A glutamate juts from a helix of this bacterial EthD family reductase, a negative charge among phenylalanines, alanines and a methionine. That mostly oily surface, together with a neighbouring strand, is the site our nanobody is modelled against. Nothing here has been measured: the structures and the effects on binding all come from computation.

The target's sequence: MIKVSVLYPKGENITFDTDYYCNKHIPLAKARFGSTCKKVEVEAGIGEEAPYIAVGNLYFESVEAFQFAFAQHEAELMGDVVNYTNATPVVQMSKVLIS

The starting nanobody: QVQLVESGGGLVQPGGSLRLSCAASGIISDSSGAGWYRQAPGKQRELVARSTLLGRLYYADSVKGRFTISRDNDKSTVYLQMNSLKPEDTAVYYCNIFNYDEERGVYIFSWGQGTQVTVSS

Co-folded model of the target and the binder:
């Protein structure tokens, strides 16, 4: 089990539409990934000093499963990002050690 | 971190052609996604063309058959050949790369600063 964390950094003039992300973008991603994506979490940063305004976590069985699924839907998913943020996301892939 | 610089924009007559270039400051791997977006005045930024991580090509319906995305990984450069240009193609064009940063162990979305394309008689 691996976790793909999409981290949206805070910054001057950075905006994030949480309603669109939760109600439009994430449902789109889930519909496209289907059963390949095992779990999704969406987090909002707490406090003005939090380094990320939002975090999306997506869970896959392997890095290869994620890479293959994302490549099938990359154009549509990347095209939707401008609809909810002007942040430059950072993506970290992690092995889940305890859950 | 990859820095992106777009070039090749300008003023062109309807029916003309332009070739946009996006030079990256780092190595672009074969597994990187790359794309071109545009933003017309008063509109949201929209996807124009993308070369996915697996090398599949995507084009917006409004540009199919007229625009061609290509890449030269040896030069770390992404291109957009724009033919049969129309006034509706007038916009600021932005390059985007989704790339694995081996030093940081993460994927990074990088945007260029944009290049203006104006199609008018």
């Amino acid at each position: 089990m691996i976790k793909v964390s999409v981290l949206y950094p805070k910054g001057e003039n950075i905006t994030f539409d949480t309603d669109y992300y939760c109600n439009k973008h994430i449902p789109l991603a889930k519909a496209r990934f289907g059963s390949t994506c095992k779990k999704v979490e969406v987090e909002a940063g707490i406090g003005e000093e939090a380094p990320y305004i939002a975090v999306g976590n997506l869970y896959f069985e392997s890095v290869e499963a994620f890479q293959f699924a994302f490549a099938q839907h990359e154009a549509e998913l990347m095209g939707d990002v401008v609809n909810y943020t002007n942040a430059t996301p950072v993506v970290q892939m992690s092995k889940v050690l305890i859950s | 971190q990859v820095q992106l610089v777009e070039s090749g924009g300008g003023l062109v007559q309807p029916g003309g052609s332009l070739r946009l270039s996006c030079a990256a400051s780092g190595i672009i791997s074969d597994s990187s996604g790359a794309g071109w977006y545009r933003q017309a005045p008063g509109k949201q930024r929209e996807l124009v063309a993308r070369s996915t991580l697996l090398g599949r090509l995507y084009y917006a319906d409004s540009v199919k058959g007229r625009f061609t995305i290509s890449r030269d990984n040896d030069k770390s450069t992404v291109y957009l050949q724009m033919n049969s240009l129309k006034p509706e193609d007038t916009a600021v064009y932005y390059c985007n790369i989704f790339n694995y940063d081996e030093e940081r162990g993460v994927y990074i979305f990088s945007w260029g600063q944009g290049t203006q394309v104006t199609v008018s008689s």

Residues are numbered straight along each chain, without an antibody scheme, and the glutamate is the target's E74. At the start, the nanobody's CDR2 lies against the target's helical stretch, where binder R50 forms a salt bridge with E74. CDR3 reaches the strand around target V91, while framework residues cover target A75, G79 and V82.

The first design makes the substitution Y107→K in CDR3. The tyrosine hydrogen-bonds to target Q67, rests against V91 and M93, and pairs its backbone with that of V91. The lysine version comes out behind in the prediction, and the model cannot place it on the target with confidence. A flexible, charged chain is probably a poor substitute for a ring on this nonpolar stretch of strand.

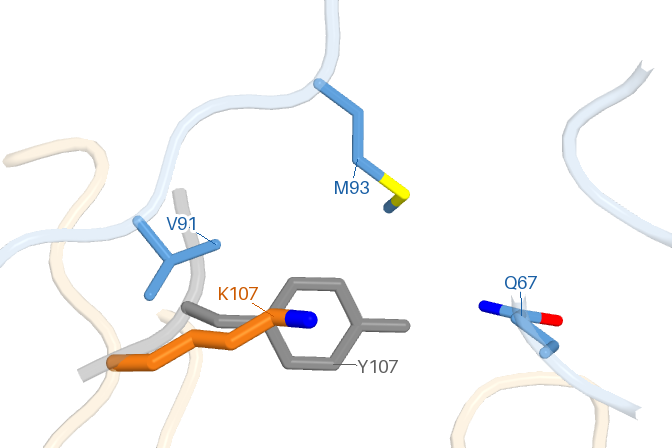
Y107→K beside target Q67, V91 and M93, with the old side chain in gray, the new one in orange and the target's residues in blue. Dashes in these pictures mark polar contacts in a single prediction; the text goes by what most predictions agree on, which may be fewer bonds.

Again from the starting sequence, the next design combines Y107→K with L54→I in CDR2, where the leucine lies against target F68 and A71. The result is a predicted loss, with no reliable picture of the complex. Since the lysine is unfavorable by itself, this says little about isoleucine.

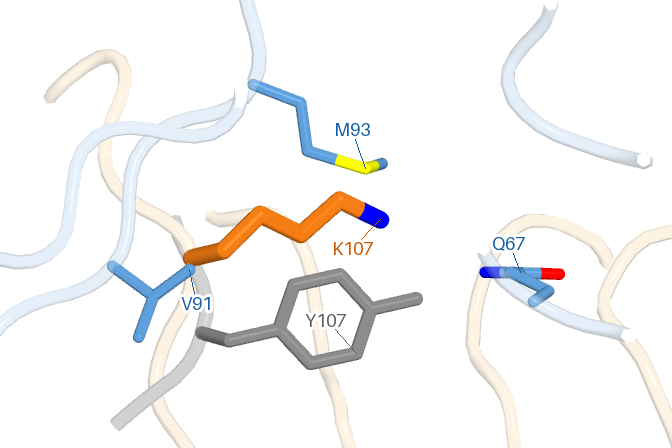
The Y107→K substitution of this pair, with target Q67, V91 and M93.

F98→E changes a CDR3 ring that spans the site, touching target F70 on the helix and V91 on the strand. By the model, this design is less likely to bind than the start. Its position on the target is too uncertain to read contacts from, but burying a carboxylate among hydrophobic groups, near the acidic E74, would plausibly be costly.

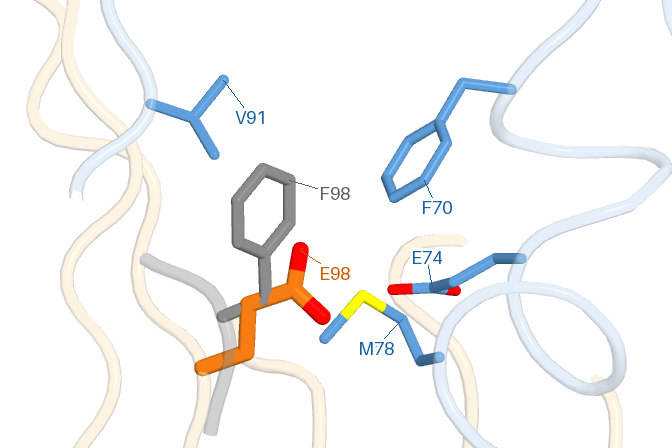
F98→E among target F70, E74, M78 and V91.

Y58→E puts a glutamate in CDR2 instead, replacing a tyrosine that leans on target A75. Predicted affinity rises sharply, and this becomes the best design so far. The glutamate itself only grazes target A71, Q72 and A75. Elsewhere, binder Y37 gains a hydrogen bond to the backbone of target A75 and binder F109 pairs its backbone with target P89, while binder W111 leaves target V82. Removing the bulky ring may let the whole nanobody settle differently, which could matter more than the added charge.

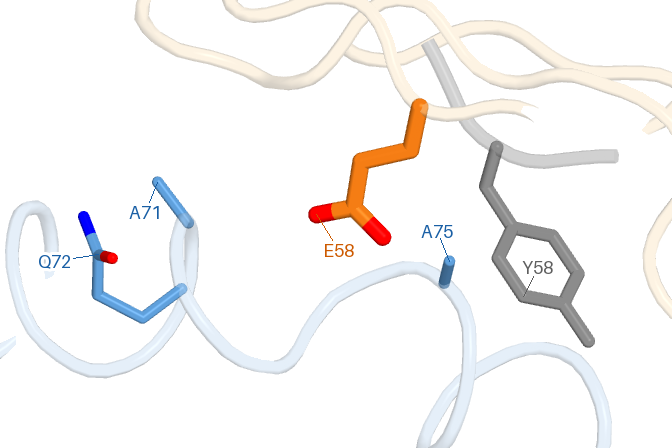
Y58→E facing target A71, Q72 and A75.

With E58 carried forward, Y107→F removes the hydroxyl from a tyrosine that now touches target M93 and keeps its backbone bond to V91. The substitution is expected to hurt. Phenylalanine makes only glancing contact with target P89 and V91, and the backbone pairing is gone. The hydroxyl had no hydrogen bond to the target in the parent design, so the contacts do not explain why its removal loosens the loop.

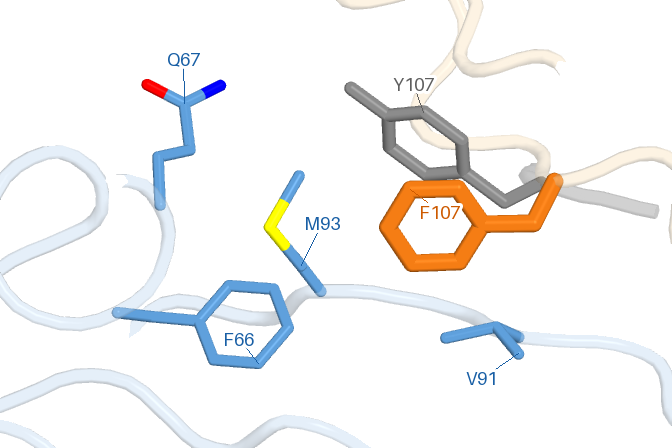
Y107→F with target F66, Q67, V91 and M93.

In CDR2, L53→P alters a residue whose backbone hydrogen-bonds to target E74. The predicted loss is large. Proline touches target A71 and E74, but it has no amide hydrogen to donate, and the bond disappears. Binder T52 also loses its contact with E74, and binder R50 its contact with target M78. The missing bond and a stiffer loop are the likely causes.

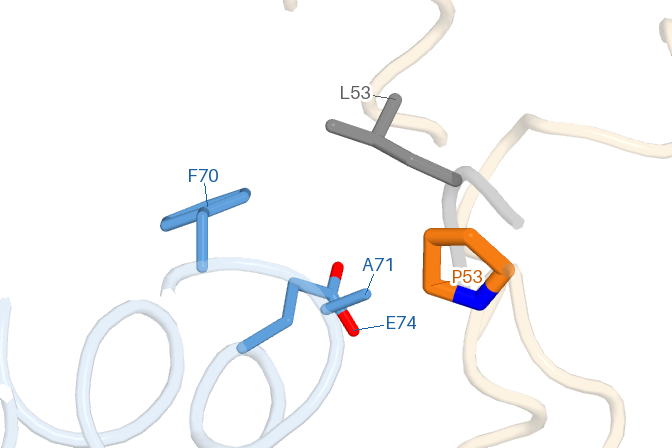
L53→P next to target F70, A71 and E74.

F98→A trims away the ring that, in the best design so far, sits against target F70, M78 and V91. Predicted affinity falls. Alanine keeps no consistent contact with the target, and CDR2 shifts, with L53 gaining contacts while L54 lets go of target F68. A methyl group presumably leaves a hollow between helix and strand.

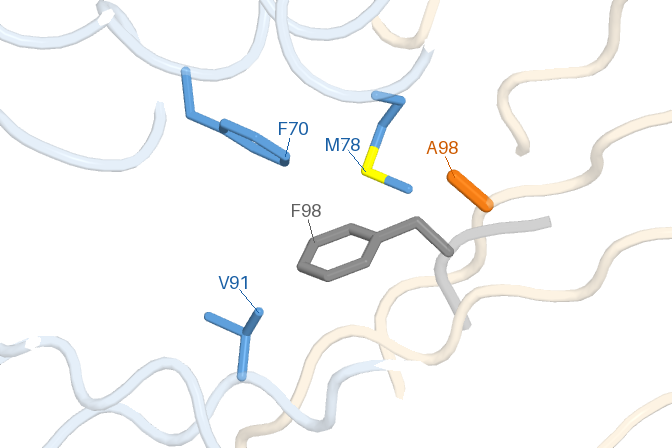
F98→A with target F70, M78 and V91.

Another design pairs L53→F with F98→R, changing both the backbone partner of target E74 and the ring that touches F70, M78 and V91. It comes out behind in the prediction. The new F53 lies against target F70 and A71 without the backbone bond, while R98 trades the hydrophobic contacts for a salt bridge to E74. Neither substitution can be blamed alone, but the new salt bridge does not appear to cover what is lost.

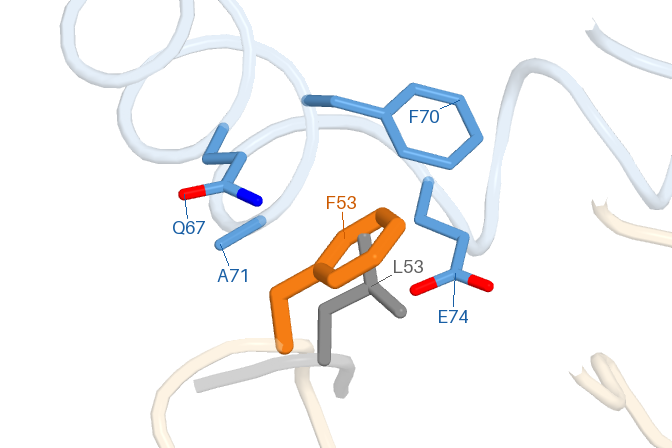
The L53→F substitution of this pair, near target Q67, F70, A71 and E74.

L53→S places a small polar side chain at that same CDR2 position, where leucine engages target E74 through its backbone. This design is less likely to bind, by the model. Serine keeps the backbone bond and adds a side-chain hydrogen bond to E74, yet across the interface binder F109 loses its backbone pairing with target P89. An extra hydrogen bond is no guarantee of a gain, perhaps because serine supports the loop's shape less well than leucine.

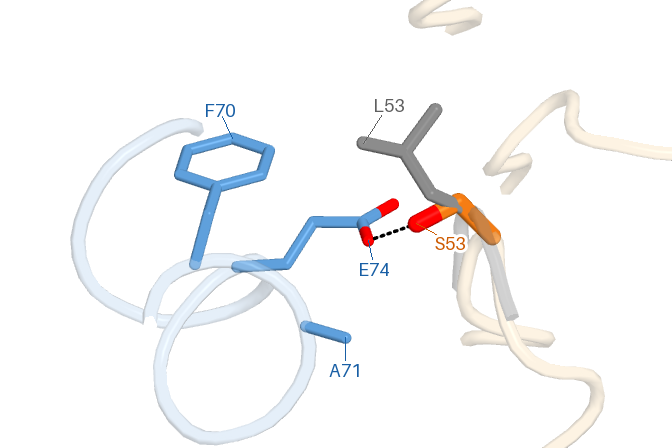
L53→S beside target F70, A71 and E74.

Over in CDR1, G33→S gives a side chain to a glycine that just brushes target E74. The design comes out ahead in the prediction and becomes the best design so far, carrying S33 along with E58. The serine hydrogen-bonds to E74 while the other contacts hold. It probably helps by giving a partly enclosed carboxylate another partner without crowding its neighbours.

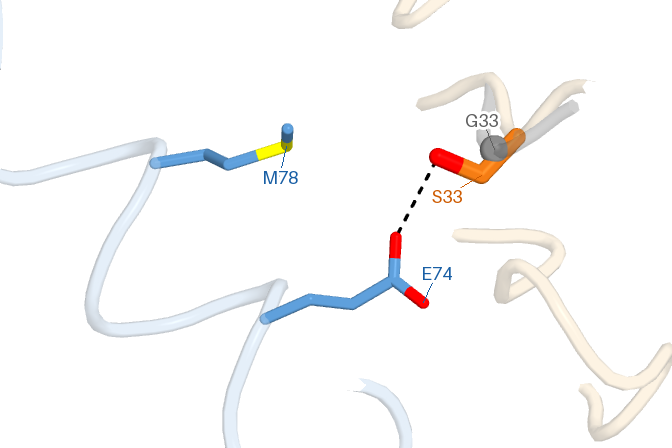
G33→S with target E74 and M78.

On that background come L54→Y and E58→I together. The leucine contacts target F68 and A71, and the glutamate skims Q72 and A75. The pair is expected to hurt. Tyrosine retains the leucine's contacts and reaches target Q67, isoleucine hardly meets A75, and binder L53 picks up target F70. These contacts offer no clear reason for the loss, and the two effects cannot be separated.

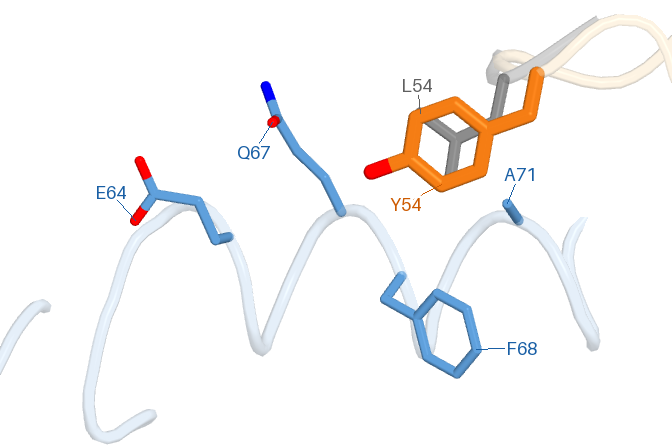
L54→Y with target E64, Q67, F68 and A71.

L54→T with E58→L revisits the same leucine on target F68 and A71, and the same glutamate near Q72 and A75. Predicted affinity is essentially unchanged, so neither is kept. Threonine touches only A71, the new leucine makes faint contact with A75, and binder L53 again meets target F70. Unless opposing effects cancel, position 58 does not seem to need a negative charge.

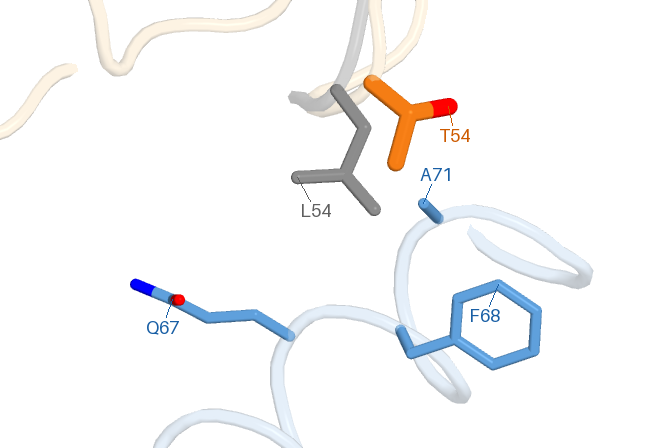
L54→T with target Q67, F68 and A71.

L54→F, on its own, swaps the leucine over target F68 and A71 for an aromatic ring. The prediction is about level, and leucine stays. Phenylalanine keeps A71 and exchanges F68 for Q67, while binder Y107 gains a hydrogen bond to target Q67 and binder L53 touches target F70. This edge of the site seems to accept different shapes without rewarding extra bulk.

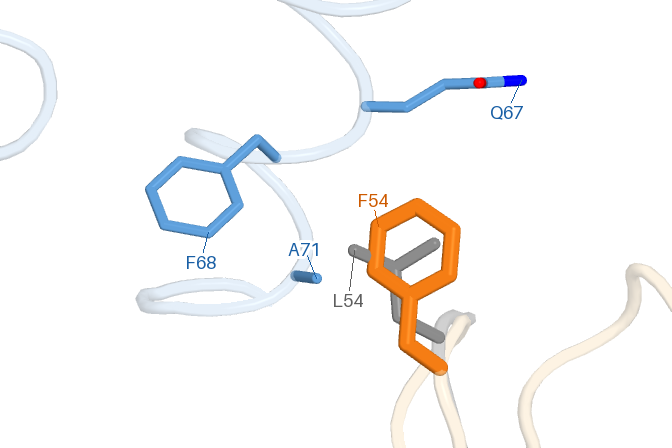
L54→F alongside target Q67, F68 and A71.

The next design joins L53→I with R56→N, both in CDR2. The leucine supplies the backbone bond to target E74, and the arginine hydrogen-bonds to the backbone of target A71 and Q72. Together they give a predicted gain, and both pass into the best design so far. Isoleucine preserves the E74 bond and nestles against target F70 and A71, whereas asparagine makes no lasting contact. Adding hydrophobic contact while keeping the bond is an appealing explanation, though removing the arginine could also contribute.

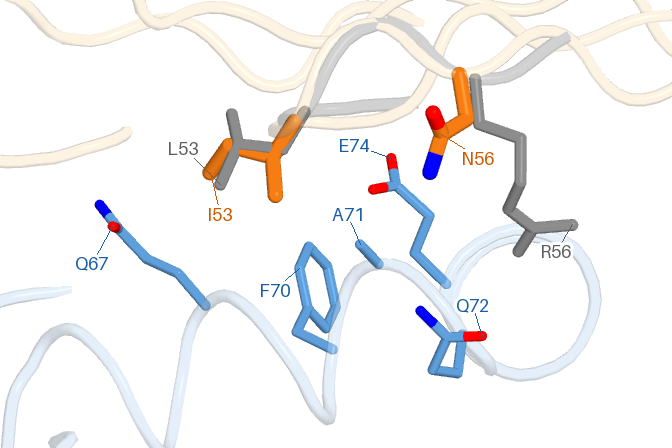
L53→I and R56→N with target Q67, F70, A71, Q72 and E74.

Back in CDR3, F109→M replaces a ring that lies among target M78, V81 and P89, at a position whose backbone pairs with P89. Predicted affinity rises, making this the best design so far. Methionine keeps all the same partners, and binder Q1 now touches target T88. The contacts say little about why, but a flexible nonpolar chain may fit this patch more comfortably than a rigid ring.

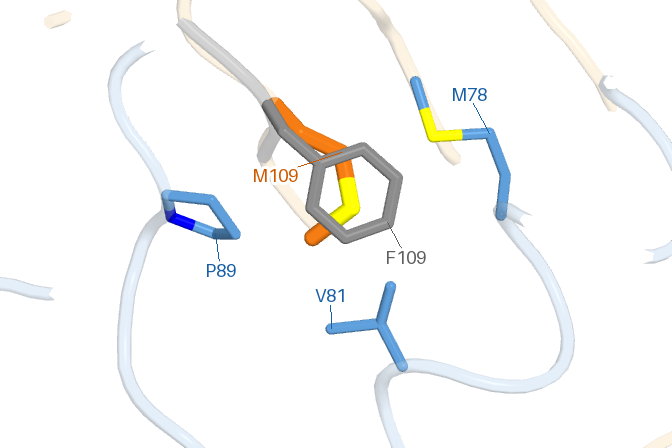
F109→M among target M78, V81 and P89.

R50→N shortens the CDR2 arginine that forms the salt bridge with target E74 and stretches along E74, A75 and M78. The model makes this design less likely to bind, so arginine stays. Asparagine still hydrogen-bonds to E74, but the charge pairing and the contacts along the helix are gone. Arginine probably suits the spot because it offers both a positive tip and a long nonpolar stem.

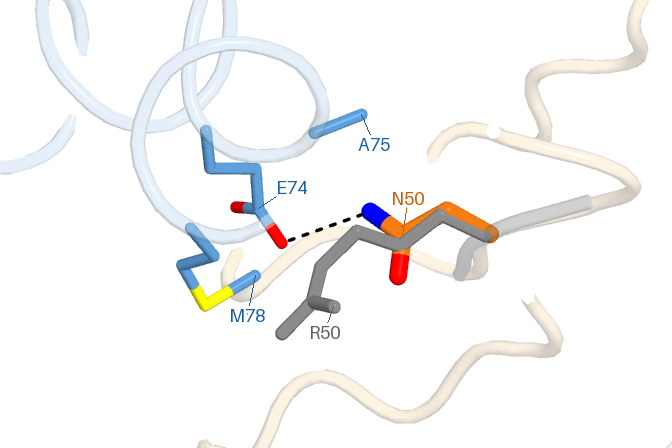
R50→N with target E74, A75 and M78.

The best design overall carries G33→S, L53→I, R56→N, Y58→E and F109→M. It comes out far ahead of the start in the prediction, and its interface is modelled with confidence.

Its sequence: QVQLVESGGGLVQPGGSLRLSCAASGIISDSSSAGWYRQAPGKQRELVARSTILGNLEYADSVKGRFTISRDNDKSTVYLQMNSLKPEDTAVYYCNIFNYDEERGVYIMSWGQGTQVTVSS

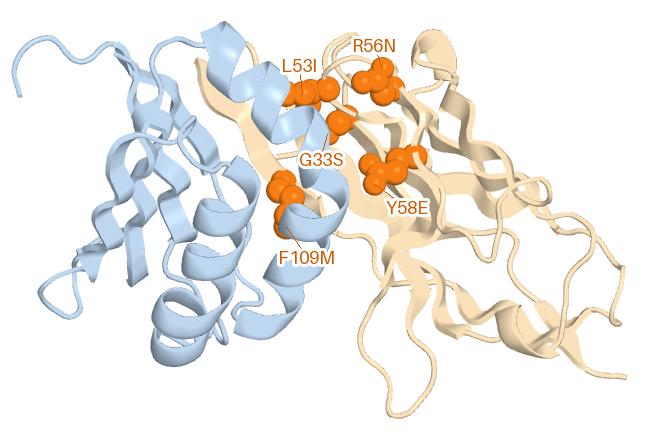
The whole final complex, with the target in pale blue, the nanobody in pale orange and the side chains that differ from the start as orange spheres.

The predictions favor a binder that surrounds target E74 with polar partners while covering the oily surface around it. That means a long, positive arginine at binder position 50, a small hydrogen-bond donor such as serine at 33, and an available backbone amide at 53. The side chain at 53 does best as a branched hydrophobe, with isoleucine favored in the company of asparagine at 56. Serine is disfavored at 53, and proline strongly so.

Toward the strand, the model prefers phenylalanine at binder position 98 to bridge target F70, M78 and V91, tyrosine at 107 to lie on M93, and methionine at 109 against M78, V81 and P89. The last two also pair their backbones with the target. Charged or tiny side chains at 98 are best avoided, as are lysine and phenylalanine at 107. At the margins, position 54 appears fairly tolerant, and position 58 is predicted to do better with something smaller than tyrosine, even a residue that scarcely reaches the target.